# Fitting a nanobody to a basic, partly nonpolar face of ParE

Arginine and lysine are awkward side chains to bury, because each carries a charged tip on a long, greasy stem. This site on the ParE toxin, from the parDE type II toxin-antitoxin system of the Rhizobium/Agrobacterium group, sets both beside exposed nonpolar residues, so a binder has to deal with charge and shape together.

Target sequence: MGLIIRRPQFIEDLRNVWDFIARDSERHADAFVLELEKRYLMLSEKPFLGVQRFPNYPGMRMFPFRKYIIIYDPLPDGSGIELIRLLHAARDYHRYFDD

Starting nanobody (VHH): EVKLVESGGGLVQPGGSLRLSCAASGSTFRILAMGWYRQTPGKQRDLVADIDDEGDPDYGDSVKGRFTISRDNTKNTVYLQMNSLKPEDTAVYYCYGLYDMALLYWGQGTQVTVSS

A model of the two together, with the target as the first chain:
């Protein structure tokens, strides 16, 4: 298991996604968080699986998960990852990365 | 070259129904999610419905219970059954597809007009 650092905005993003799903089902919202955790634990062990799409931010990577995009940096020493954002692909992706 | 081709839009009276289709082609990447957003003049695009590769749908609040999204993975096609249509459903409906490698594509849009 690699080191995982979570930025405050990632924590808030995750809370917002949980809240959205939980309006229909808290059970589905909890399951989503558990499956997401499995995915970023995998990323912490293999930090370079995500794709680089940010020419001005070398090292920053994105990895898709269901309807969402995990934005993260590999840690410089290779020990893990820093989670930056969790974006809804269709709603949020073009707001932050269209250029 | 990836293409998302919408069909099924048109003019319908209030209370009527339409079925939208969106077929994706031109990529060997796996499609993680497909769905529909709509836009009225002067407003941002709003979620209508989307569905992921595990079959989990989401709906916008204003369409729950009236619209149903479904997905045929063998045809890379998503369908939106729109029932009990109201004038406020009038908009351009845009298909989207999220692929592996975080690739996101949009269709050109299809007009849906609900009017007497």
């Amino acid at each position: 298991m690699g080191l995982i650092i979570r930025r405050p905005q990632f924590i808030e993003d995750l809370r917002n996604v949980w809240d959205f799903i939980a309006r229909d089902s808290e059970r589905h919202a909890d399951a989503f968080v558990l499956e997401l955790e499995k995915r970023y634990l995998m990323l912490s062990e293999k930090p370079f699986l995500g794709v680089q799409r940010f020419p001005n931010y070398p090292g920053m990577r994105m990895f898709p998960f269901r309807k969402y995009i995990i934005i993260y940096d590999p840690l410089p020493d290779g020990s893990g990852i820093e989670l930056i954002r969790l974006l809804h692909a269709a709603r949020d992706y073009h707001r932050y990365f269209d250029d | 070259e990836v293409k998302l081709v919408e069909s099924g839009g048109g003019l319908v009276q209030p209370g009527g129904s339409l079925r939208l289709s969106c077929a994706a082609s031109g990529s060997t990447f796996r499609i993680l999610a497909m769905g529909w957003y709509r836009q009225t003049p002067g407003k941002q695009r709003d979620l209508v419905a989307d569905i992921d590769d595990e079959g989990d749908p989401d709906y916008g609040d204003s369409v729950k219970g009236r619209f149903t999204i479904s997905r045929d993975n063998t045809k890379n096609t998503v369908y939106l059954q729109m029932n009990s249509l109201k004038p406020e459903d009038t908009a351009v409906y845009y298909c989207y597809g999220l692929y592996d490698m975080a690739l996101l594509y949009w269709g050109q849009g299809t007009q849906v007009t609900v009017s007497s």

Every structure and binding outcome here is computed, and none has been checked by experiment. Numbering is sequential along each chain and follows no antibody scheme.

At the start, the nanobody's acidic CDR2 faces the target's loop residues R66 and K67. CDR3 lies across target V51, R53, M62 and I69 and reaches the helical A89, A90 and Y93. Each variant is made from the best design so far and compared with it, and mutated positions always belong to the nanobody.

## Variant 1

The mutations are D to Y at position 50 and D to S at position 100. D50, in CDR2, forms a salt bridge with target K67, while D100, in CDR3, only grazes target P64.

The variant is predicted to bind much more weakly and has no reliable pose. Removing a countercharge from the lysine is the likelier cause.

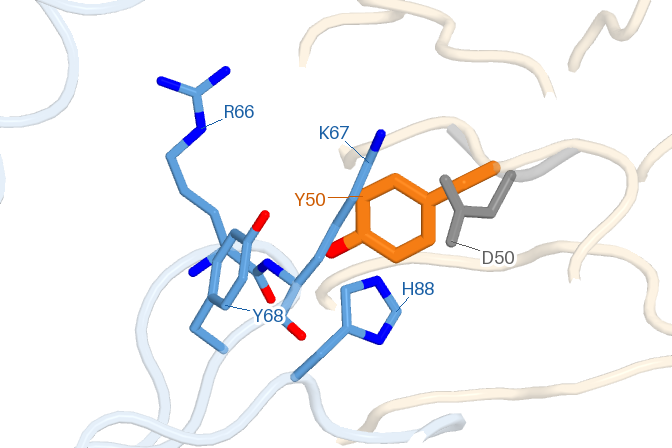
D to Y at position 50, overlaid on the earlier pose near target R66, K67, Y68 and H88, with the old side chain gray, the new one orange and target residues blue. These views use one predicted model apiece and draw its polar contacts as dashes; the text counts only contacts that most of the models share.

## Variant 2

This variant combines L to F at position 32, D to N at position 58 and L to I at position 104. L32, in CDR1, rests on target P64. D58 touches target F20 and pairs with K67, close to the like-charged D24. L104, in CDR3, lies against target A90 and Y93.

Predicted binding is weaker, and the pose is uncertain. Asparagine would ease repulsion from D24 but give up the salt bridge, perhaps a poor trade.

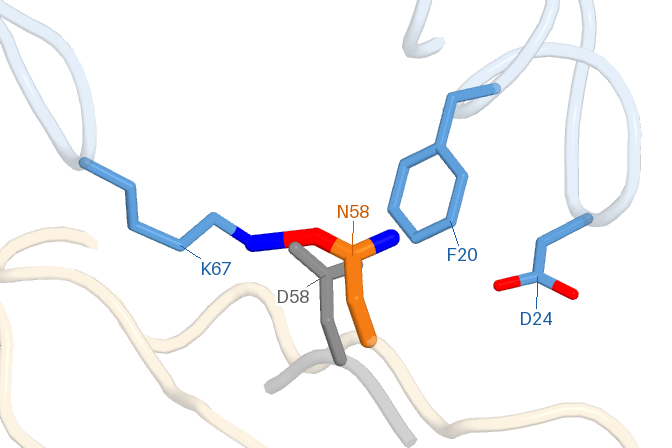
D to N at position 58, with target F20, D24 and K67.

## Variant 3

CDR3 takes L to V at position 98 and A to F at position 102. L98 nestles against target K67, I69 and A89. A102 touches target M62 and makes a backbone hydrogen bond to Y93.

The model predicts much weaker binding, with no dependable placement. Valine may fall short of leucine's neighbors, and phenylalanine may crowd a spot that held only a methyl group.

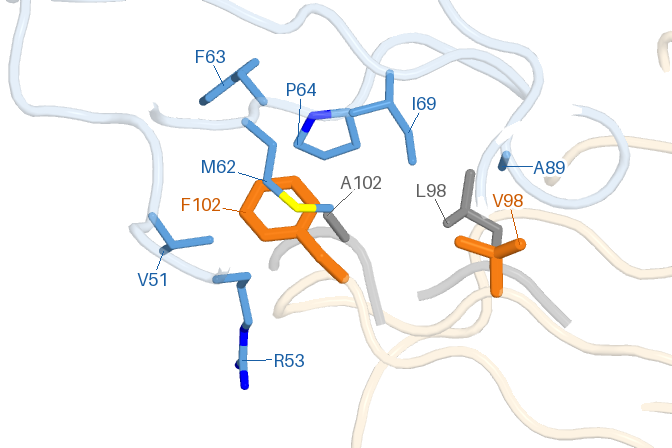
A to F at position 102 and L to V at position 98, with target V51, R53, M62, F63, P64, I69 and A89.

## Variant 4

D to Q at position 56 joins L to V at position 98 and L to I at position 104. D56 pairs with target R66 and has a backbone hydrogen bond to K67. The leucines together cover target K67, I69, A89, A90 and Y93.

This combination is predicted to bind more weakly, and its contacts cannot be trusted. Both replacements for leucine branch nearer the backbone, which could spoil their fit.

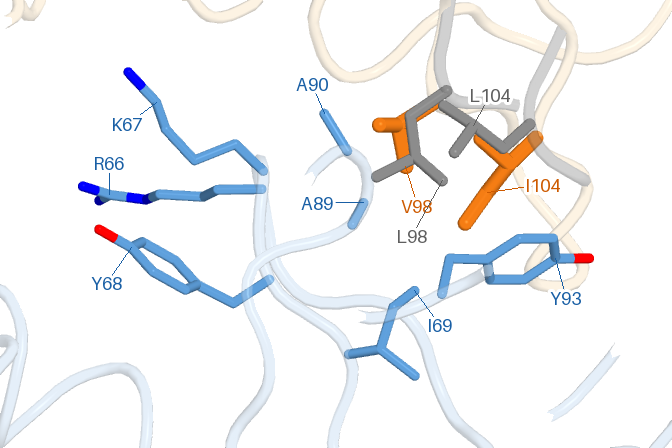
L to V at position 98 and L to I at position 104, with target R66, K67, Y68, I69, A89, A90 and Y93.

## Variant 5

Here the mutations are D to M at position 50 and L to I at position 98. Both original residues touch target K67, and D50 also offsets its charge.

Binding is expected to be much weaker, and no convincing complex forms. Methionine could cover the lysine's stem but cannot neutralize its tip.

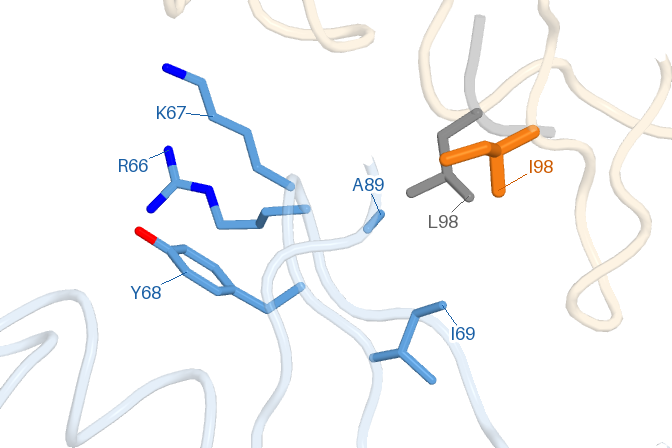
L to I at position 98, with target R66, K67, Y68, I69 and A89.

## Variant 6

CDR2 receives D to A at position 52 and E to R at position 54. Both acids form salt bridges with target R66, and D52 also leans on K67.

The prediction is weaker binding, without a settled pose. Removing both acids and adding a positive charge probably makes the loop less welcoming to R66.

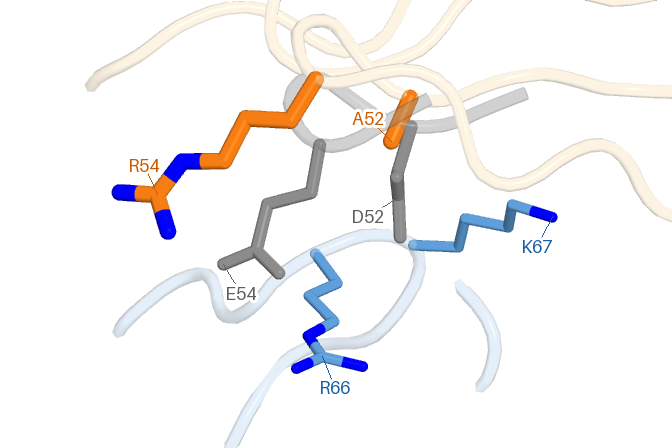
D to A at position 52 and E to R at position 54, with target R66 and K67.

## Variant 7

D to S at position 50 comes with L to Y at position 103 and L to I at position 104. D50 pairs with target K67, L103 lies along R53, and L104 meets A90 and Y93.

The variant is predicted to bind much more weakly and cannot be placed reliably. Bulky, nonpolar and small polar replacements for D50 have now all accompanied large losses, which points to the missing charge.

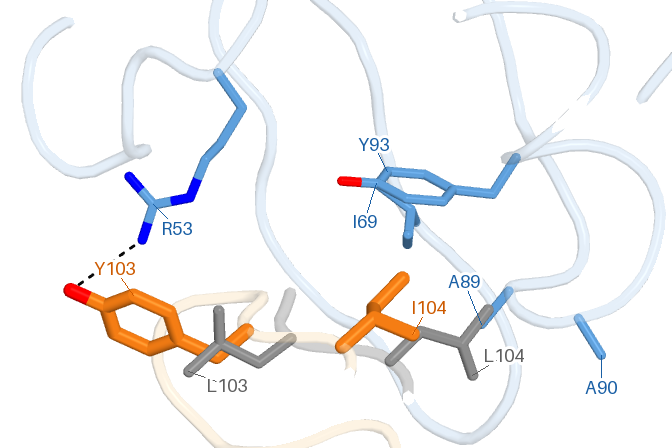
L to I at position 104 and L to Y at position 103, with target R53, I69, A89, A90 and Y93.

## Variant 8

A to H at position 33 is paired with L to I at position 104. A33, in CDR1, sits against target K67, and L104 against A90 and Y93.

Much weaker binding is predicted, with the pose unresolved. A histidine ring may not fit beside the lysine, although the isoleucine could share the blame.

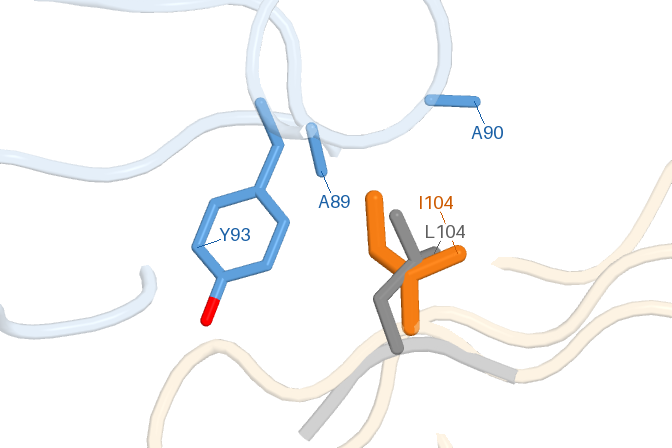
L to I at position 104, overlaid on the earlier pose near target A89, A90 and Y93.

## Variant 9

The mutations, all in CDR3, are L to F at position 98, A to V at position 102 and L to R at position 103. L98 touches target K67, I69 and A89, A102 touches M62 and hydrogen-bonds to Y93, and L103 rests on R53.

This variant is predicted to bind much more tightly and becomes the best design so far. F98 keeps leucine's partners and adds target P64 and R66. V102 spreads across target V51, M62, F63, P64 and I69, although the hydrogen bond to Y93 goes, as does the contact between nanobody M101 and target V51.

Fuller coverage of the nonpolar patch probably explains the gain, with valine adding bulk where phenylalanine may have added too much. R103 sits near the like-charged target R53, so it may simply be tolerated. All three mutations carry forward, with their separate contributions unknown.

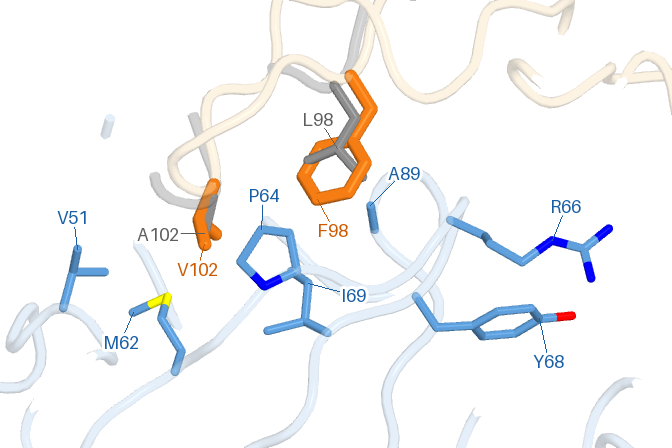
A to V at position 102 and L to F at position 98, with target V51, M62, P64, R66, Y68, I69 and A89.

## Variant 10

This variant carries E to M at position 54, D to Y at position 58 and Y to L at position 96. E54 now only brushes target R66, D58 touches F20 and pairs with K67, and Y96, in CDR3, lies on A90.

Predicted binding is much weaker, with no credible pose. As in variant 2, K67 loses an acidic partner, and removing the ring over A90 may add to the cost.

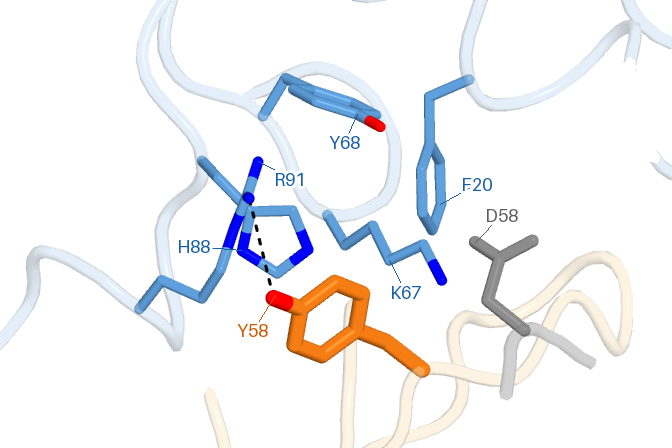
D to Y at position 58, with target F20, K67, Y68, H88 and R91.

## Variant 11

CDR3 takes F to Q at position 98, V to Y at position 102 and L to Y at position 104. F98 and V102 cover the patch around target P64 and I69, while L104 meets A90 and Y93.

The model predicts much weaker binding and leaves the pose in doubt. Glutamine brings a polar amide to a greasy surface, and tyrosine may be too large for position 102.

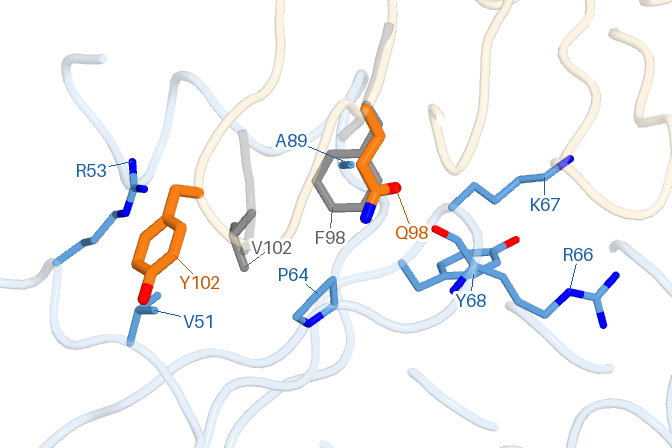
F to Q at position 98 and V to Y at position 102, overlaid on the earlier pose near target V51, R53, P64, R66, K67, Y68 and A89.

## Variant 12

The mutations are A to E at position 33 and D to Y at position 56. A33 abuts target K67, and D56 forms a salt bridge with R66.

The pair is predicted to bind much more weakly, and no reliable pose emerges. An acid beside lysine sounds attractive, but this result and variant 8 suggest that position 33 has little room. The tyrosine's share is unclear.

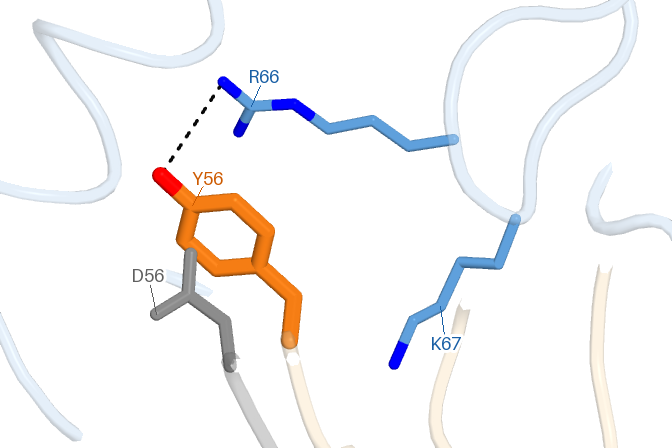
D to Y at position 56, with target R66 and K67.

## Variant 13

Y to V at position 96 accompanies L to R at position 104. Both original residues lie on target A90, and L104 also touches Y93.

Binding is expected to be much weaker, with no trustworthy placement. Valine probably covers less of A90, while arginine brings positive charge to a nonpolar spot on a basic surface.

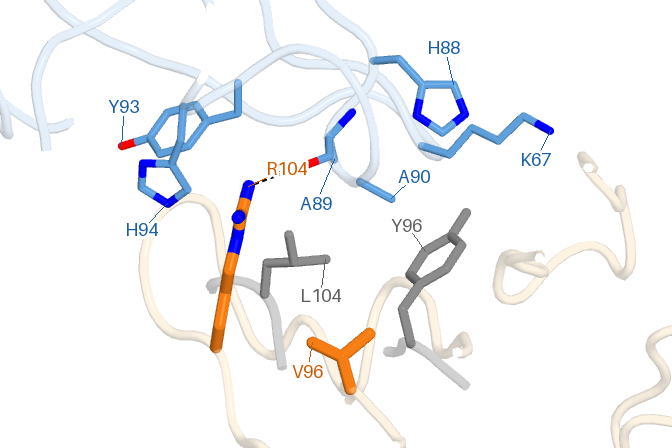
L to R at position 104 and Y to V at position 96, with target K67, H88, A89, A90, Y93 and H94.

## Variant 14

P to A at position 57 is combined with M to D at position 101. P57, in CDR2, skims target K67, and M101, in CDR3, makes a backbone hydrogen bond to R53.

The variant is predicted to bind more tightly, so both mutations enter the best design so far. A57 and D101 make the same contacts as their predecessors. Elsewhere, nanobody V102 gains a backbone hydrogen bond to target Y93 and R103 settles against R53, while Y37 loses target R91 and V102 loses F63. A small resettling of CDR3 or a more negative charge could help, but the contacts give no clear explanation.

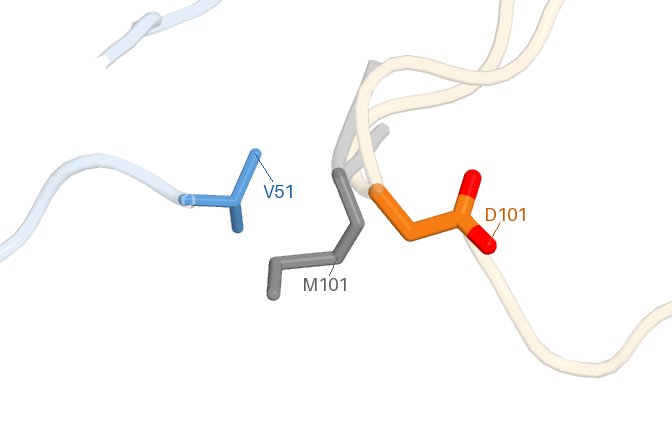
M to D at position 101, with target V51.

## Variant 15

The mutations are D to Q at position 56 and L to F at position 104. D56 pairs with target R66, and L104 now touches A89, A90 and Y93.

Weaker binding is predicted. Q56 exchanges the salt bridge for a backbone hydrogen bond to target K67, and F104 keeps A90 and Y93 but loses A89. In the nanobody framework, Y37 gains a hydrogen bond to the target A90 backbone and L47 meets A90 and R91, without making up the difference. The ring may fit the helix less well than leucine, though neither mutation is isolated.

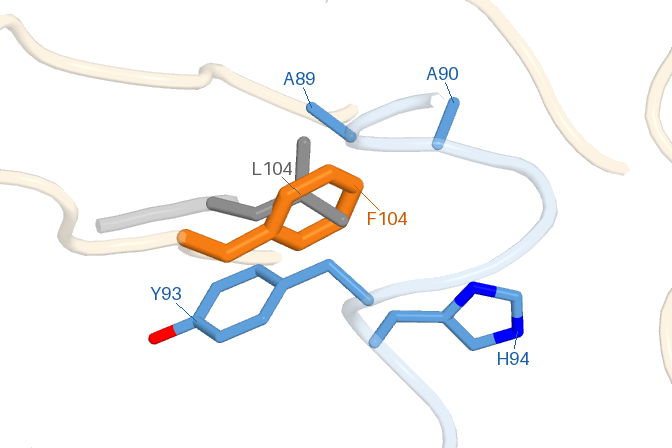
L to F at position 104, with target A89, A90, Y93 and H94.

## Variant 16

This variant combines D to E at position 52, D to Y at position 56 and Y to F at position 96. Both aspartates pair with target R66, D52 also touches K67, and Y96 lies on A90.

It is predicted to bind more tightly and becomes the best design so far, with all three mutations. E52 preserves the salt bridge and packing, Y56 only grazes R66, and F96 stays on A90. Nanobody Y37 gains a hydrogen bond to the A90 backbone, while L104 loses that residue.

Glutamate's reach or the loss of tyrosine's hydroxyl might improve the fit, but the contacts do not decide it. The salt bridge from position 56 appears dispensable here, which shifts suspicion in variant 12 toward position 33.

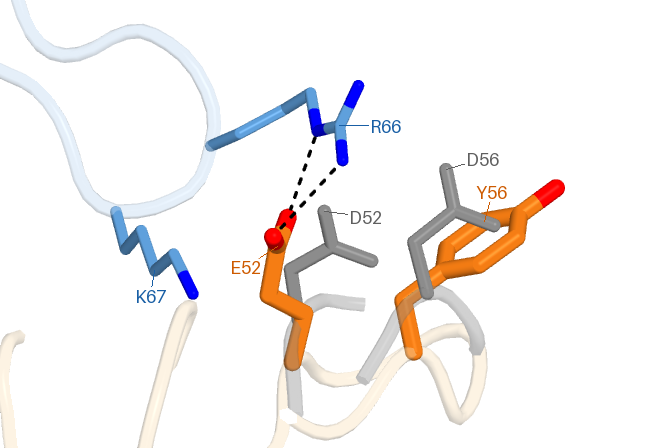
D to E at position 52 and D to Y at position 56, with target R66 and K67.

## Variant 17

CDR2 receives E to G at position 54 and Y to D at position 56. E54 no longer has a persistent target contact, and Y56 just brushes target R66.

Predicted binding is essentially unchanged, and neither mutation is kept. G54 stays clear of the target, while D56 restores its salt bridge. With nanobody E52 already paired to R66, another acid may add little.

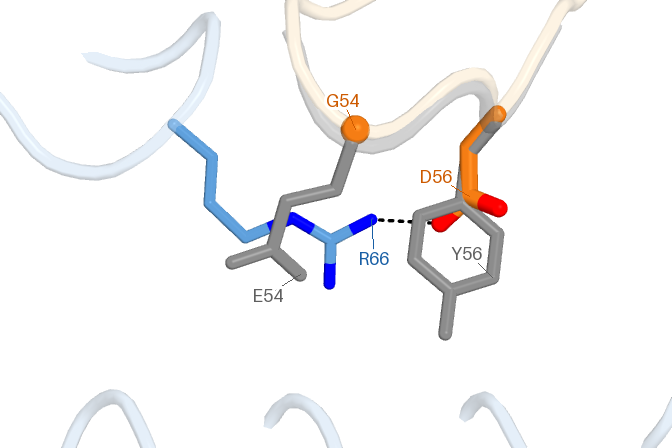
Y to D at position 56 and E to G at position 54, with target R66.

## Variant 18

D to G at position 50 comes with F to I at position 98. D50 pairs with target K67, and F98 lies against P64, K67, I69 and A89.

The variant is predicted to bind much more weakly and has no dependable pose. K67 would lose both a countercharge and its aromatic cover, in keeping with earlier results at these positions.

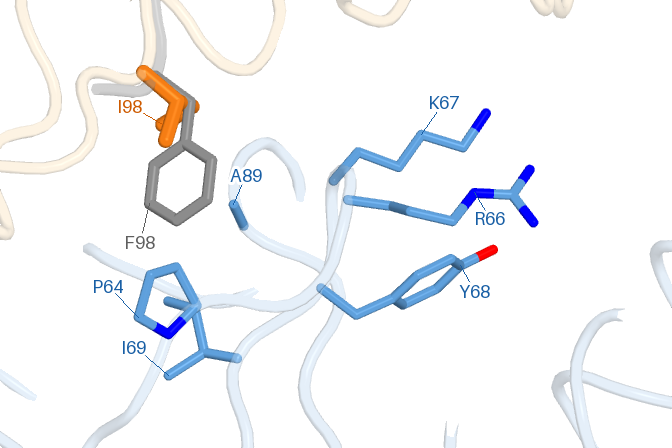
F to I at position 98, overlaid on the earlier pose near target P64, R66, K67, Y68, I69 and A89.

## The resulting design

Variant 16 is the best design overall, combining its own mutations with those of variants 9 and 14. It has a confidently modelled interface and is predicted to bind much more tightly than the starting nanobody.

Its sequence: EVKLVESGGGLVQPGGSLRLSCAASGSTFRILAMGWYRQTPGKQRDLVADIEDEGYADYGDSVKGRFTISRDNTKNTVYLQMNSLKPEDTAVYYCFGFYDDVRLYWGQGTQVTVSS

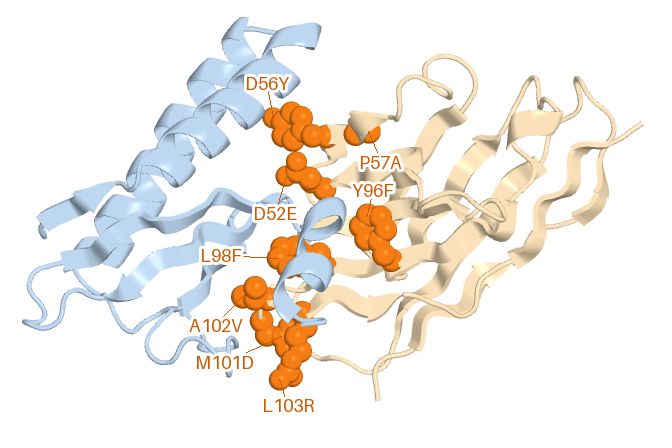
The whole final complex, with the target pale blue, the nanobody pale orange and side chains that differ from the start as orange spheres.

## What this target wants

Because mutations always came in groups, these preferences are inferences. The predictions favor enclosing target K67, with aspartates at nanobody positions 50 and 58 for its charge and a small alanine at position 33 beside it. Target R66 appears well served by an acid at position 52, leaving positions 54 and 56 freer to vary.

On the nonpolar patch around target M62, P64 and I69, the predictions favor phenylalanine at nanobody position 98 and a compact valine at position 102. Against the helix bearing target A90 and Y93, they favor an aromatic ring at position 96 and leucine at position 104, supported by framework Y37 and L47.

The changes to avoid, by these predictions, are neutralizing the acids around K67, enlarging position 33, putting an aromatic ring at position 102, and placing branched aliphatic residues such as valine and isoleucine, or polar glutamine, at position 98.